# An antibody Fv against polyhydroxyalkanoic acid synthase

Target, polyhydroxyalkanoic acid synthase from Burkholderiales (possibly a single domain): MPELHIRREHRLGLKAARAAAHRWTQEAEREWGMQCRTEPGSREDQIHFERTGVSGCLTVGGDRFDLQVKLGFMLGPMAGRIEAQIRQSLDDLLGQG

Starting Fv: VH: QVQLVQSGAEVKKPGSSVKVSCKASGGSVNYDLMSWVRQAPGQGLEWMGWIYAIFDSTNYAQKFQGRVIITADESSNTAYMELNSLKSEDTAVYYCAKHEEILREDGDKTTSEVGQIWGQGTMVTVSS VL: DIVLTQTPLSLPVSLGDQASISCRSSQSVVDSDGDDWFHWYLQKPGQSPKLLIYKASNRASGVPDRFSGSGSGTDFTLKISRVEAEDLGVYFCSQLDFDLPITFGAGTKLELK

Backbone model:
Amino acid sequence: MPELHIRREHRLGLKAARAAAHRWTQEAEREWGMQCRTEPGSREDQIHFERTGVSGCLTVGGDRFDLQVKLGFMLGPMAGRIEAQIRQSLDDLLGQG
Amino acid sequence: QVQLVQSGAEVKKPGSSVKVSCKASGGSVNYDLMSWVRQAPGQGLEWMGWIYAIFDSTNYAQKFQGRVIITADESSNTAYMELNSLKSEDTAVYYCAKHEEILREDGDKTTSEVGQIWGQGTMVTVSS
Amino acid sequence: DIVLTQTPLSLPVSLGDQASISCRSSQSVVDSDGDDWFHWYLQKPGQSPKLLIYKASNRASGVPDRFSGSGSGTDFTLKISRVEAEDLGVYFCSQLDFDLPITFGAGTKLELK
């Protein structure tokens, strides 16, 4: 089962990082059919997301985003495309296109 | 609860084409793998192809390559299978199926549950 | 293509009997995590196929515990501990390697003697 671990450092601070992550989850829900659930914390949030064949968690901190994604067997033929799209979406979130 | 409702039975002449629809009442034909499977009278199941519409990706069984077109329309939440140049041996019940894989965490290992939802089937009869 | 060979093709039973159906794959269906992407379906008369067992041994939701699957690699078995009338129909094995064509066994008809 393929796993992705993608880390991006930033200097947004927690308030701005939360706003960016919220936009990311809205796009994930709209464009990819994700179901997202946020567990807020004092120093970081964990946004859990899932759809058929995908499970993951975005950790939102004041100085980083830490993304873990697991892909199911049925998405095997698409795994490379999915990884590229996830990396791009996180880069776009940080303006690092 | 997700259901797949297919279009009604069709009687076709050899050389013509048929397009069978498969409307999902929940979930999305765009996000999920959709397969088409047929069953000739008294015979087994034969996979025709699948579509992953969100990736614009299709895969057809070699037997049907060049004759089958599988598409999906996100706005109507409907998948389609079109079979061209019909022959009498294409007489069959045609099924759509939606494939699901739900990932579960079990300690530090991820497992999956597999589910499938099938349409009710569409009888296509090809006769002169 | 992966060829699946089911035996027997017809299985006459009395209600309450134990039933056993075998399926042999022409090549292994084990993924890199050790899961067998091999499934069992029941098609009752006049109905579409219904998933019974996924990944060799896991019962699908709502499937009674009298159904069990076993095997790994190339040899798989479906067992019904006590056949009930609602179990009658045609059983298919299948493999779902999405890098390869999906294939089905020819079916086993479970019917009353």

The site centred on the target's Gly72–Leu75 loop and neighbouring Thr52 and Gly53. Met1 and the strand residues Val54, Ser55 and Lys70 lay along one flank, and the helical residues Trp32, Pro77, Met78, Arg81 and Ile82 along another. Binder residues are labelled heavy-chain or light-chain and numbered sequentially along each chain.

Nothing was measured experimentally; all structures and binding effects are computational predictions. Each round was built on, and compared with, the best design so far, called the incumbent.

## The heavy chain across the central loop and strands

Round 1 changed heavy-chain tyrosine 52 to tryptophan and leucine 103 to phenylalanine. Tyr52 had rested on the target's Leu75 and Met78, and Leu103 on its Met1, Gly53, Val54, Ser55, Lys70 and Gly72. The change was predicted to hurt binding, so the starting design stayed. Both larger side chains kept those partners, with Trp52 adding target Met74 and Phe103 adding Leu71, but light-chain Phe98 lost target Phe73. The extra bulk may have disturbed the fit, though neither substitution was tested alone.

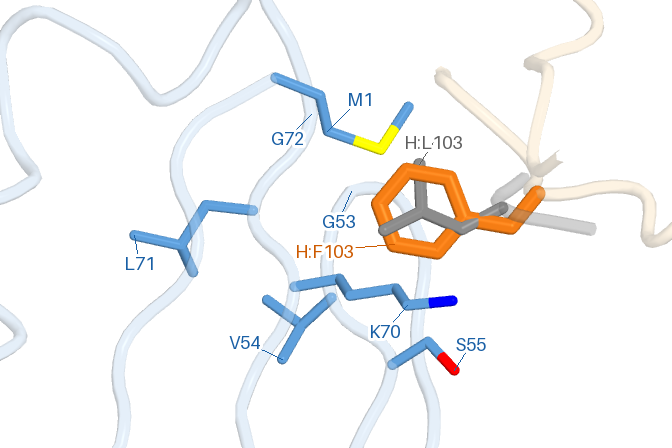
Heavy-chain leucine 103 to phenylalanine near target Met1, Gly53–Ser55 and Lys70–Gly72, with the old side chain gray, the new one orange and target residues blue. The close-ups each come from a single predicted structure, whose polar contacts are dashed; the text follows the consensus of the predictions, so the two can differ.

Round 2 took heavy-chain glutamate 101 to threonine. Through its backbone, Glu101 had hydrogen-bonded to target Thr52 and Gly53. It had also lain against Gly72, Phe73 and Met74, with its side chain bonding to the backbone of the last two. The variant lost a great deal of predicted affinity and was dropped. It could not be placed reliably on the target. A carboxylate is well suited to accepting hydrogen bonds from a loop's backbone amides, and short, neutral threonine probably could not substitute.

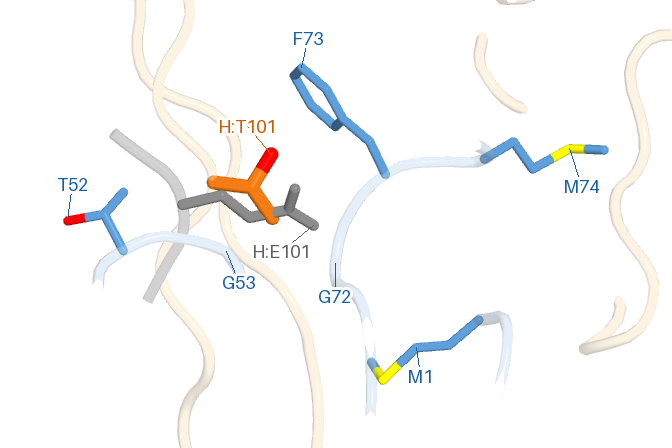
Heavy-chain glutamate 101 to threonine beside target Thr52, Gly53 and Gly72–Met74.

Round 3 changed heavy-chain glutamate 105, which formed a salt bridge with target Lys70, to aspartate. In this model, the substitution appeared to leave the binder no better or worse at binding, and Glu105 stayed. Aspartate kept the salt bridge, perhaps because the flexible lysine could accommodate a shorter partner.

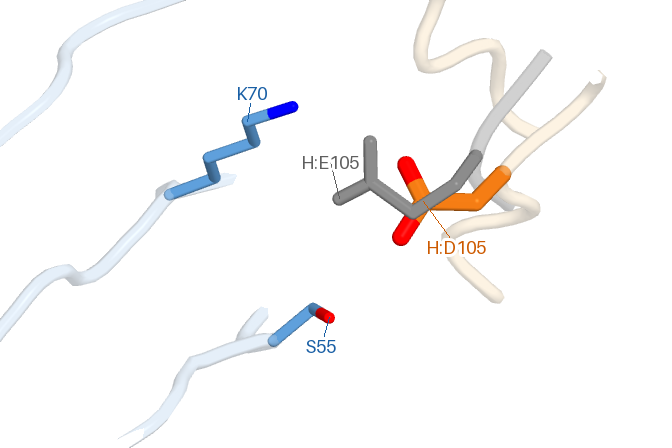
Heavy-chain glutamate 105 to aspartate near target Ser55 and Lys70.

Round 4 changed heavy-chain glutamate 101, hydrogen-bonded to the target's central loop, to methionine. This substitution was computed to strongly disfavor binding and was not kept. No dependable bound structure emerged. Methionine has comparable reach but is a poor hydrogen-bond acceptor, so length alone seemed insufficient.

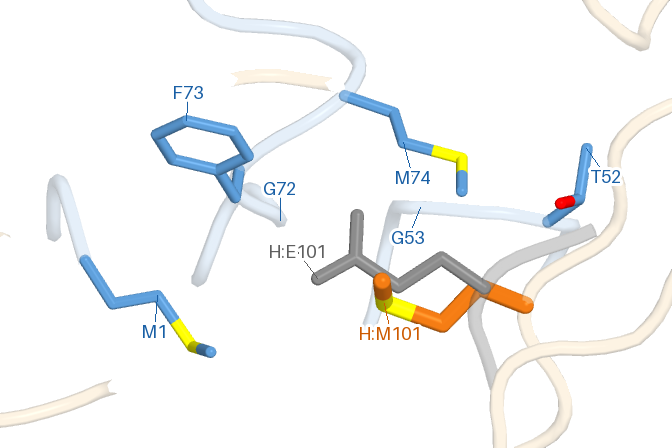
Heavy-chain glutamate 101 to methionine, laid onto the incumbent's pose, beside target Thr52, Gly53 and Gly72–Met74.

Round 5 combined heavy-chain glutamate 101 to asparagine with valine 114 to phenylalanine. Glu101 had gripped the backbone of target Phe73 and Met74, while Val114 only grazed Met74. The modelled complex was likely far looser than with the incumbent, which remained. Its geometry was too uncertain to read contacts from. Asparagine is polar but shorter and uncharged, which fitted the earlier results at 101, although the bulky Phe114 may have contributed.

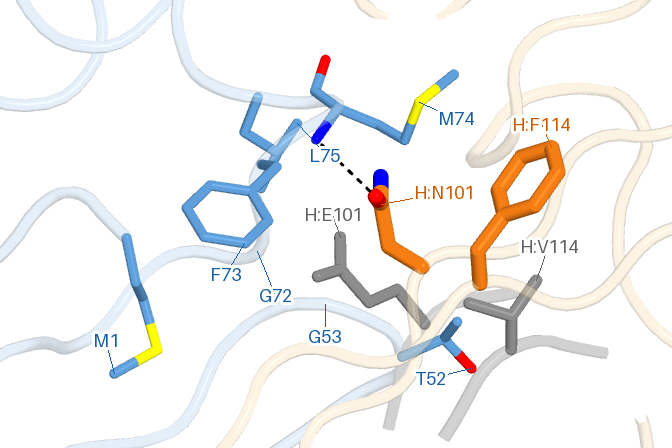
Heavy-chain glutamate 101 to asparagine and valine 114 to phenylalanine near target Thr52, Gly53 and Gly72–Leu75.

## Around target Lys70 and Met1

Round 6 paired heavy-chain glutamate 105 to glutamine with light-chain aspartate 31 to phenylalanine. Glu105 had paired with target Lys70, and Asp31 had sat against target Phe73. The change was predicted to be neutral for binding and was set aside. Gln105 replaced the salt bridge with a hydrogen bond, and Phe31 still met Phe73. Light-chain Asp33 no longer packed against target Met1, nor light-chain Phe98 against Met74. A neutral polar partner may be enough for Lys70, unless the two substitutions offset each other.

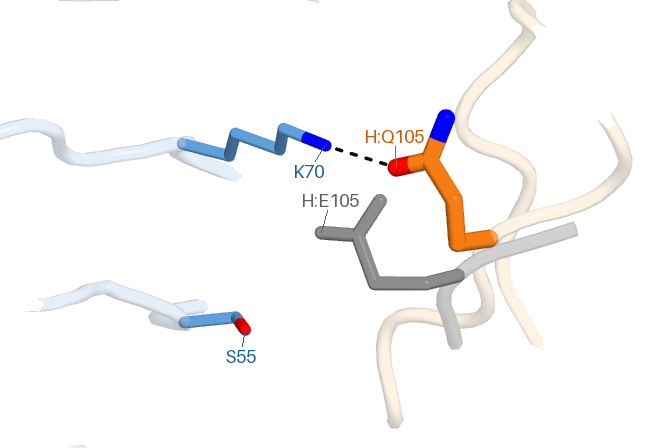
Heavy-chain glutamate 105 to glutamine near target Ser55 and Lys70.

Round 7 changed heavy-chain serine 112, which just brushed target Met1, to valine. The variant lost predicted affinity, and Ser112 was retained. Valine made equally little contact, but the surroundings shifted. Heavy-chain Leu33 gained target Met74 and Phe55 gained Gln85, while light-chain Asp31, Asp33 and Phe98 lost packing on Phe73, Met1 and Met74, respectively. A larger, nonpolar side chain may have altered how CDR-H3 sat next to the light chain.

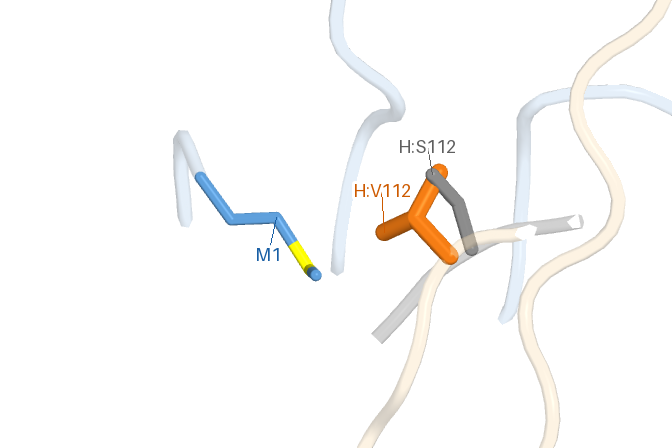
Heavy-chain serine 112 to valine near target Met1.

Round 8 took heavy-chain threonine 111, also at the fringe of target Met1, to tyrosine. In this model, binding appeared no stronger or weaker, and the incumbent stood. Tyrosine hardly reached Met1 either, suggesting that its ring lay mostly outside the interface.

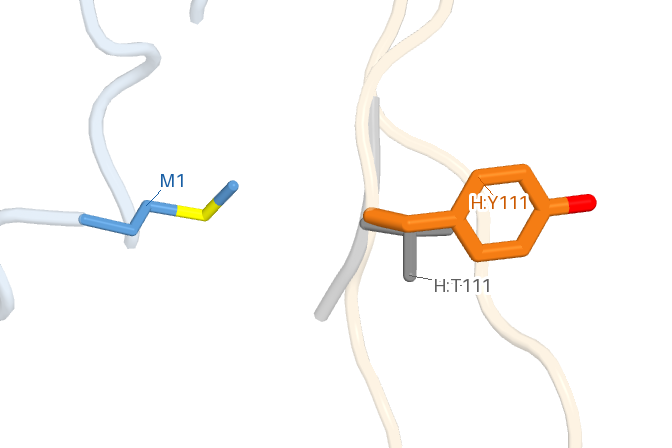
Heavy-chain threonine 111 to tyrosine near target Met1.

## The light chain and the central loop

Round 9 changed light-chain aspartate 99, in marginal contact with target Pro77, to serine. The substitution was computed to favor binding, and this design became the incumbent. Serine remained at the margin. Light-chain Asp97 took over from Phe98 against target Phe73, and heavy-chain Phe55 gained packing on Arg81. Removing a charge beside a nonpolar patch may have helped, but the residue's own contacts did not explain the gain.

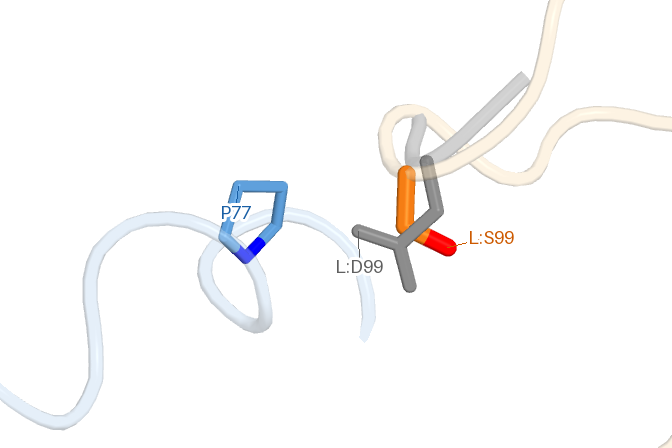
Light-chain aspartate 99 to serine near target Pro77.

Round 10 changed light-chain leucine 96 to isoleucine and serine 99 to glycine. Leu96 had lightly touched target Phe73 and Met74, and Ser99 had skimmed Pro77. The predicted complex was likely looser than with the incumbent, so neither was adopted. Gly99 stayed near Pro77, and Ile96 grazed only Phe73. Light-chain Trp37 lost target Met74, and light-chain Ser32 lost a hydrogen bond to the Met1 backbone. Either isoleucine's branching or glycine's flexibility could have unsettled CDR-L3.

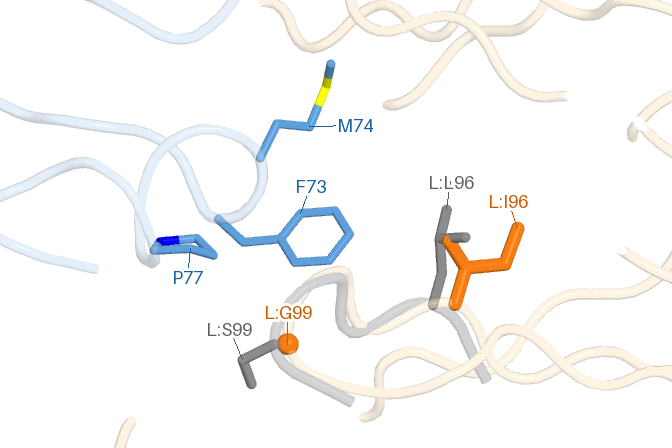
Light-chain leucine 96 to isoleucine and serine 99 to glycine near target Phe73, Met74 and Pro77.

Round 11 combined heavy-chain glutamate 101 to aspartate with light-chain aspartate 33 to tryptophan. Glu101 had bridged target Thr52 and Gly53 to the central loop, while Asp33 had touched Met1 and hydrogen-bonded to its backbone. The change was predicted to hurt binding severely and was discarded. Asp101 kept the bonds to Gly53, Phe73 and Met74 but lost the Thr52 bond and the packing on Phe73. Trp33 met Met1 without a hydrogen bond. Heavy-chain Glu105 gained a bond to target Ser55, but heavy-chain Tyr52, Phe55 and Leu103 lost Met78, Arg81 and Lys70, respectively. Position 101 may need glutamate's length as well as its charge, although Trp33 could also account for the loss.

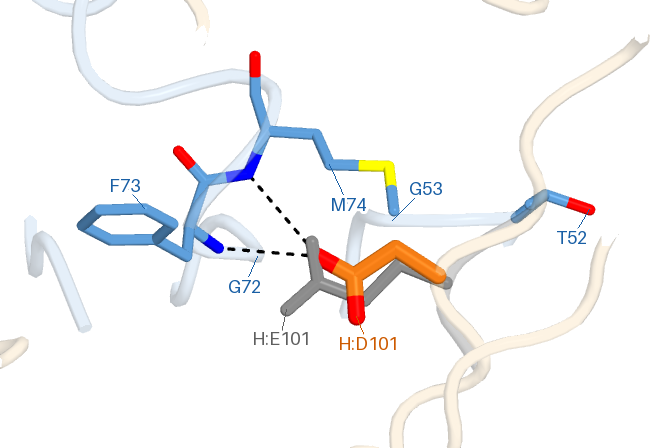
Heavy-chain glutamate 101 to aspartate beside target Thr52, Gly53 and Gly72–Met74.

Round 12 changed light-chain tryptophan 37 to tyrosine and serine 99 to tryptophan. Trp37, a framework residue, had covered target Phe73 and Met74, and Ser99 had been just within reach of Pro77. The variant was expected to lose affinity and was not carried forward. The smaller Tyr37 reached only Phe73, while Trp99 settled against Pro77 and Met78. Heavy-chain Asp32 gained a salt bridge to target Arg51 and Phe55 gained Leu75, but the Arg81 and Phe73 contacts acquired in round 9 disappeared. The new contacts may not have made up for reduced cover of Met74.

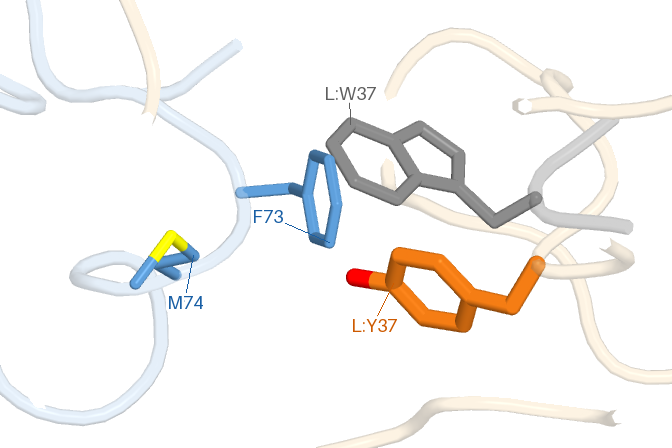
Light-chain tryptophan 37 to tyrosine beside target Phe73 and Met74.

## CDR-H3 and its neighbours, from Met1 to Met74

Round 13 paired heavy-chain leucine 103 to arginine with light-chain leucine 96 to isoleucine. Leu103 had lain across target Met1, Gly53–Ser55 and Lys70, and Leu96 at the edge of Phe73 and Met74. In this model, the pair appeared to leave the binder far worse at binding, and it was dropped. No trustworthy pose was obtained. Arginine would bring bulk to a seemingly snug patch and positive charge next to Lys70. However, Ile96 had also featured in the weaker round 10 design, so the effects could not be separated.

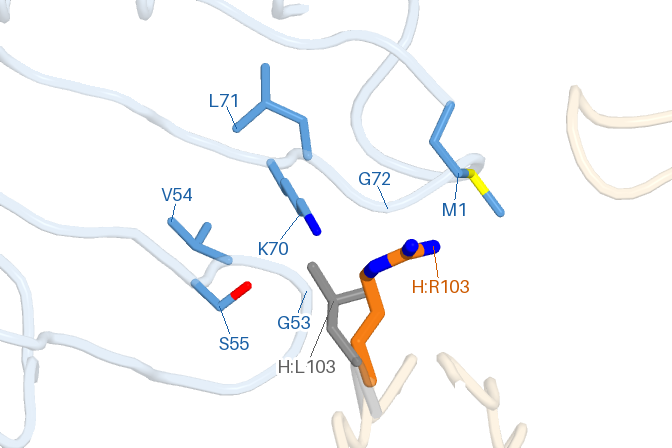
Heavy-chain leucine 103 to arginine near target Met1, Gly53–Ser55 and Lys70–Gly72.

Round 14 changed heavy-chain histidine 99, which leaned on target Met74, to methionine. The substitution had a neutral computed influence on binding, and His99 stayed. Methionine kept the contact. Heavy-chain Trp50 gained target Met78, Phe55 gained Leu75, and Tyr52 bonded to the Met74 backbone, while light-chain Asp97 and Phe98 lost Phe73 and Met74, respectively. These shifts may have cancelled out.

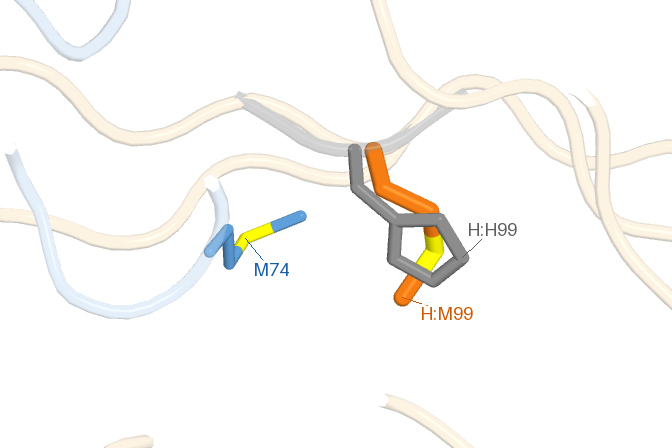
Heavy-chain histidine 99 to methionine beside target Met74.

Round 15 took heavy-chain serine 112, scarcely in contact with target Met1, to phenylalanine. The modelled complex was likely much looser than with the incumbent, and serine was kept. The ring pressed on target Met1, Gly53, Leu71 and Gly72, while heavy-chain Leu103 lost Met1 and Gly53, and Tyr52 lost Met78. Phe112 seemed to compete for Leu103's space. Together with the valine result, this suggested that position 112 needs to stay small.

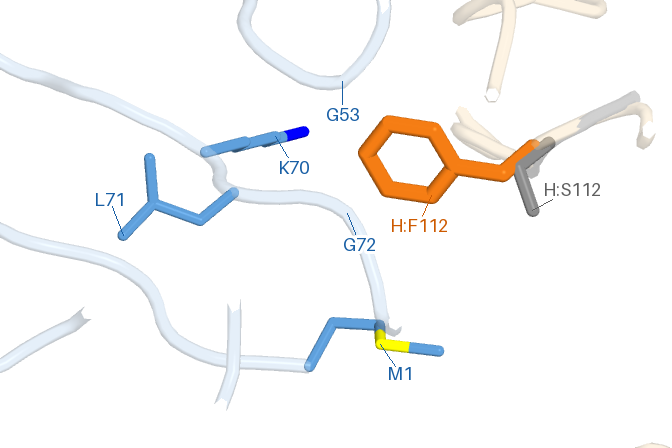
Heavy-chain serine 112 to phenylalanine near target Met1, Gly53 and Lys70–Gly72.

Round 16 changed heavy-chain leucine 33 to isoleucine and glutamate 100 to leucine. Both had grazed target Met74, and Glu100 had also grazed Thr52. The change was predicted to help binding, and the design became the incumbent. Ile33 now packed against Met74, Leu100 stayed peripheral, and heavy-chain Glu101 lost its packing on Phe73 but kept its hydrogen bonds. A closer fit around Met74, removal of a nearby charge, or both could explain the gain.

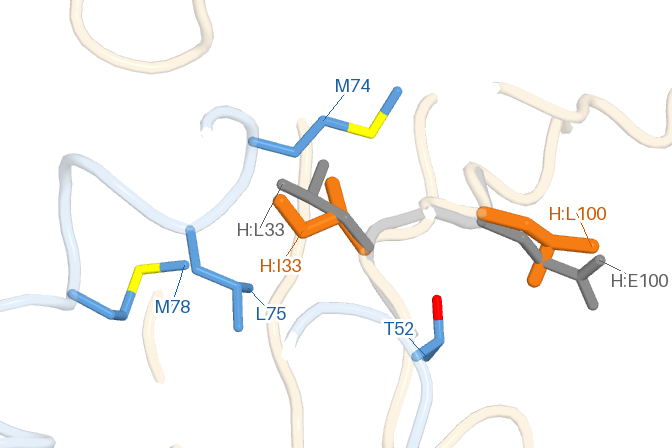
Heavy-chain leucine 33 to isoleucine and glutamate 100 to leucine near target Thr52, Met74, Leu75 and Met78.

## The whole interface

The best design carried light-chain Ser99 with heavy-chain Ile33 and Leu100. Its predicted binding was far better than the starting design's, with moderate confidence in the modelled interface.

Best design: VH: QVQLVQSGAEVKKPGSSVKVSCKASGGSVNYDIMSWVRQAPGQGLEWMGWIYAIFDSTNYAQKFQGRVIITADESSNTAYMELNSLKSEDTAVYYCAKHLEILREDGDKTTSEVGQIWGQGTMVTVSS VL: DIVLTQTPLSLPVSLGDQASISCRSSQSVVDSDGDDWFHWYLQKPGQSPKLLIYKASNRASGVPDRFSGSGSGTDFTLKISRVEAEDLGVYFCSQLDFSLPITFGAGTKLELK

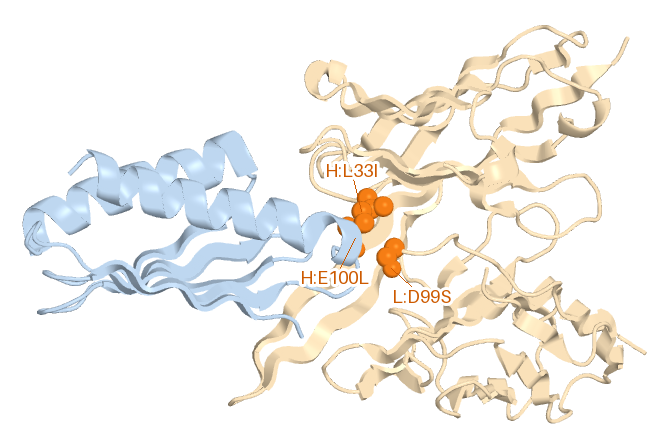
The final complex, with the target pale blue, the binder pale orange and side chains that differ from the start as orange spheres.

The predictions favored glutamate at heavy-chain 101, bonded to the backbone of target Phe73 and Met74. Every design that replaced it fared far worse. They also favored leucine at heavy-chain 103 and the small serine at 112, so aromatic bulk at either position, and arginine at 103, looked best avoided. Heavy-chain 105 accepted either acid opposite target Lys70, and apparently glutamine too.

Around target Phe73 and Met74, the predictions favored close, largely nonpolar cover, including light-chain Trp37 and heavy-chain Ile33, with either histidine or methionine at heavy-chain 99. Heavy-chain Tyr31, Ile54 and Phe55 covered target Trp32 and the helical flank but were never varied. At the rim, serine was preferred to aspartate at light-chain 99, and leucine at heavy-chain 100 was favored in combination with Ile33. No design that introduced an aromatic side chain improved predicted binding, even when it added contacts.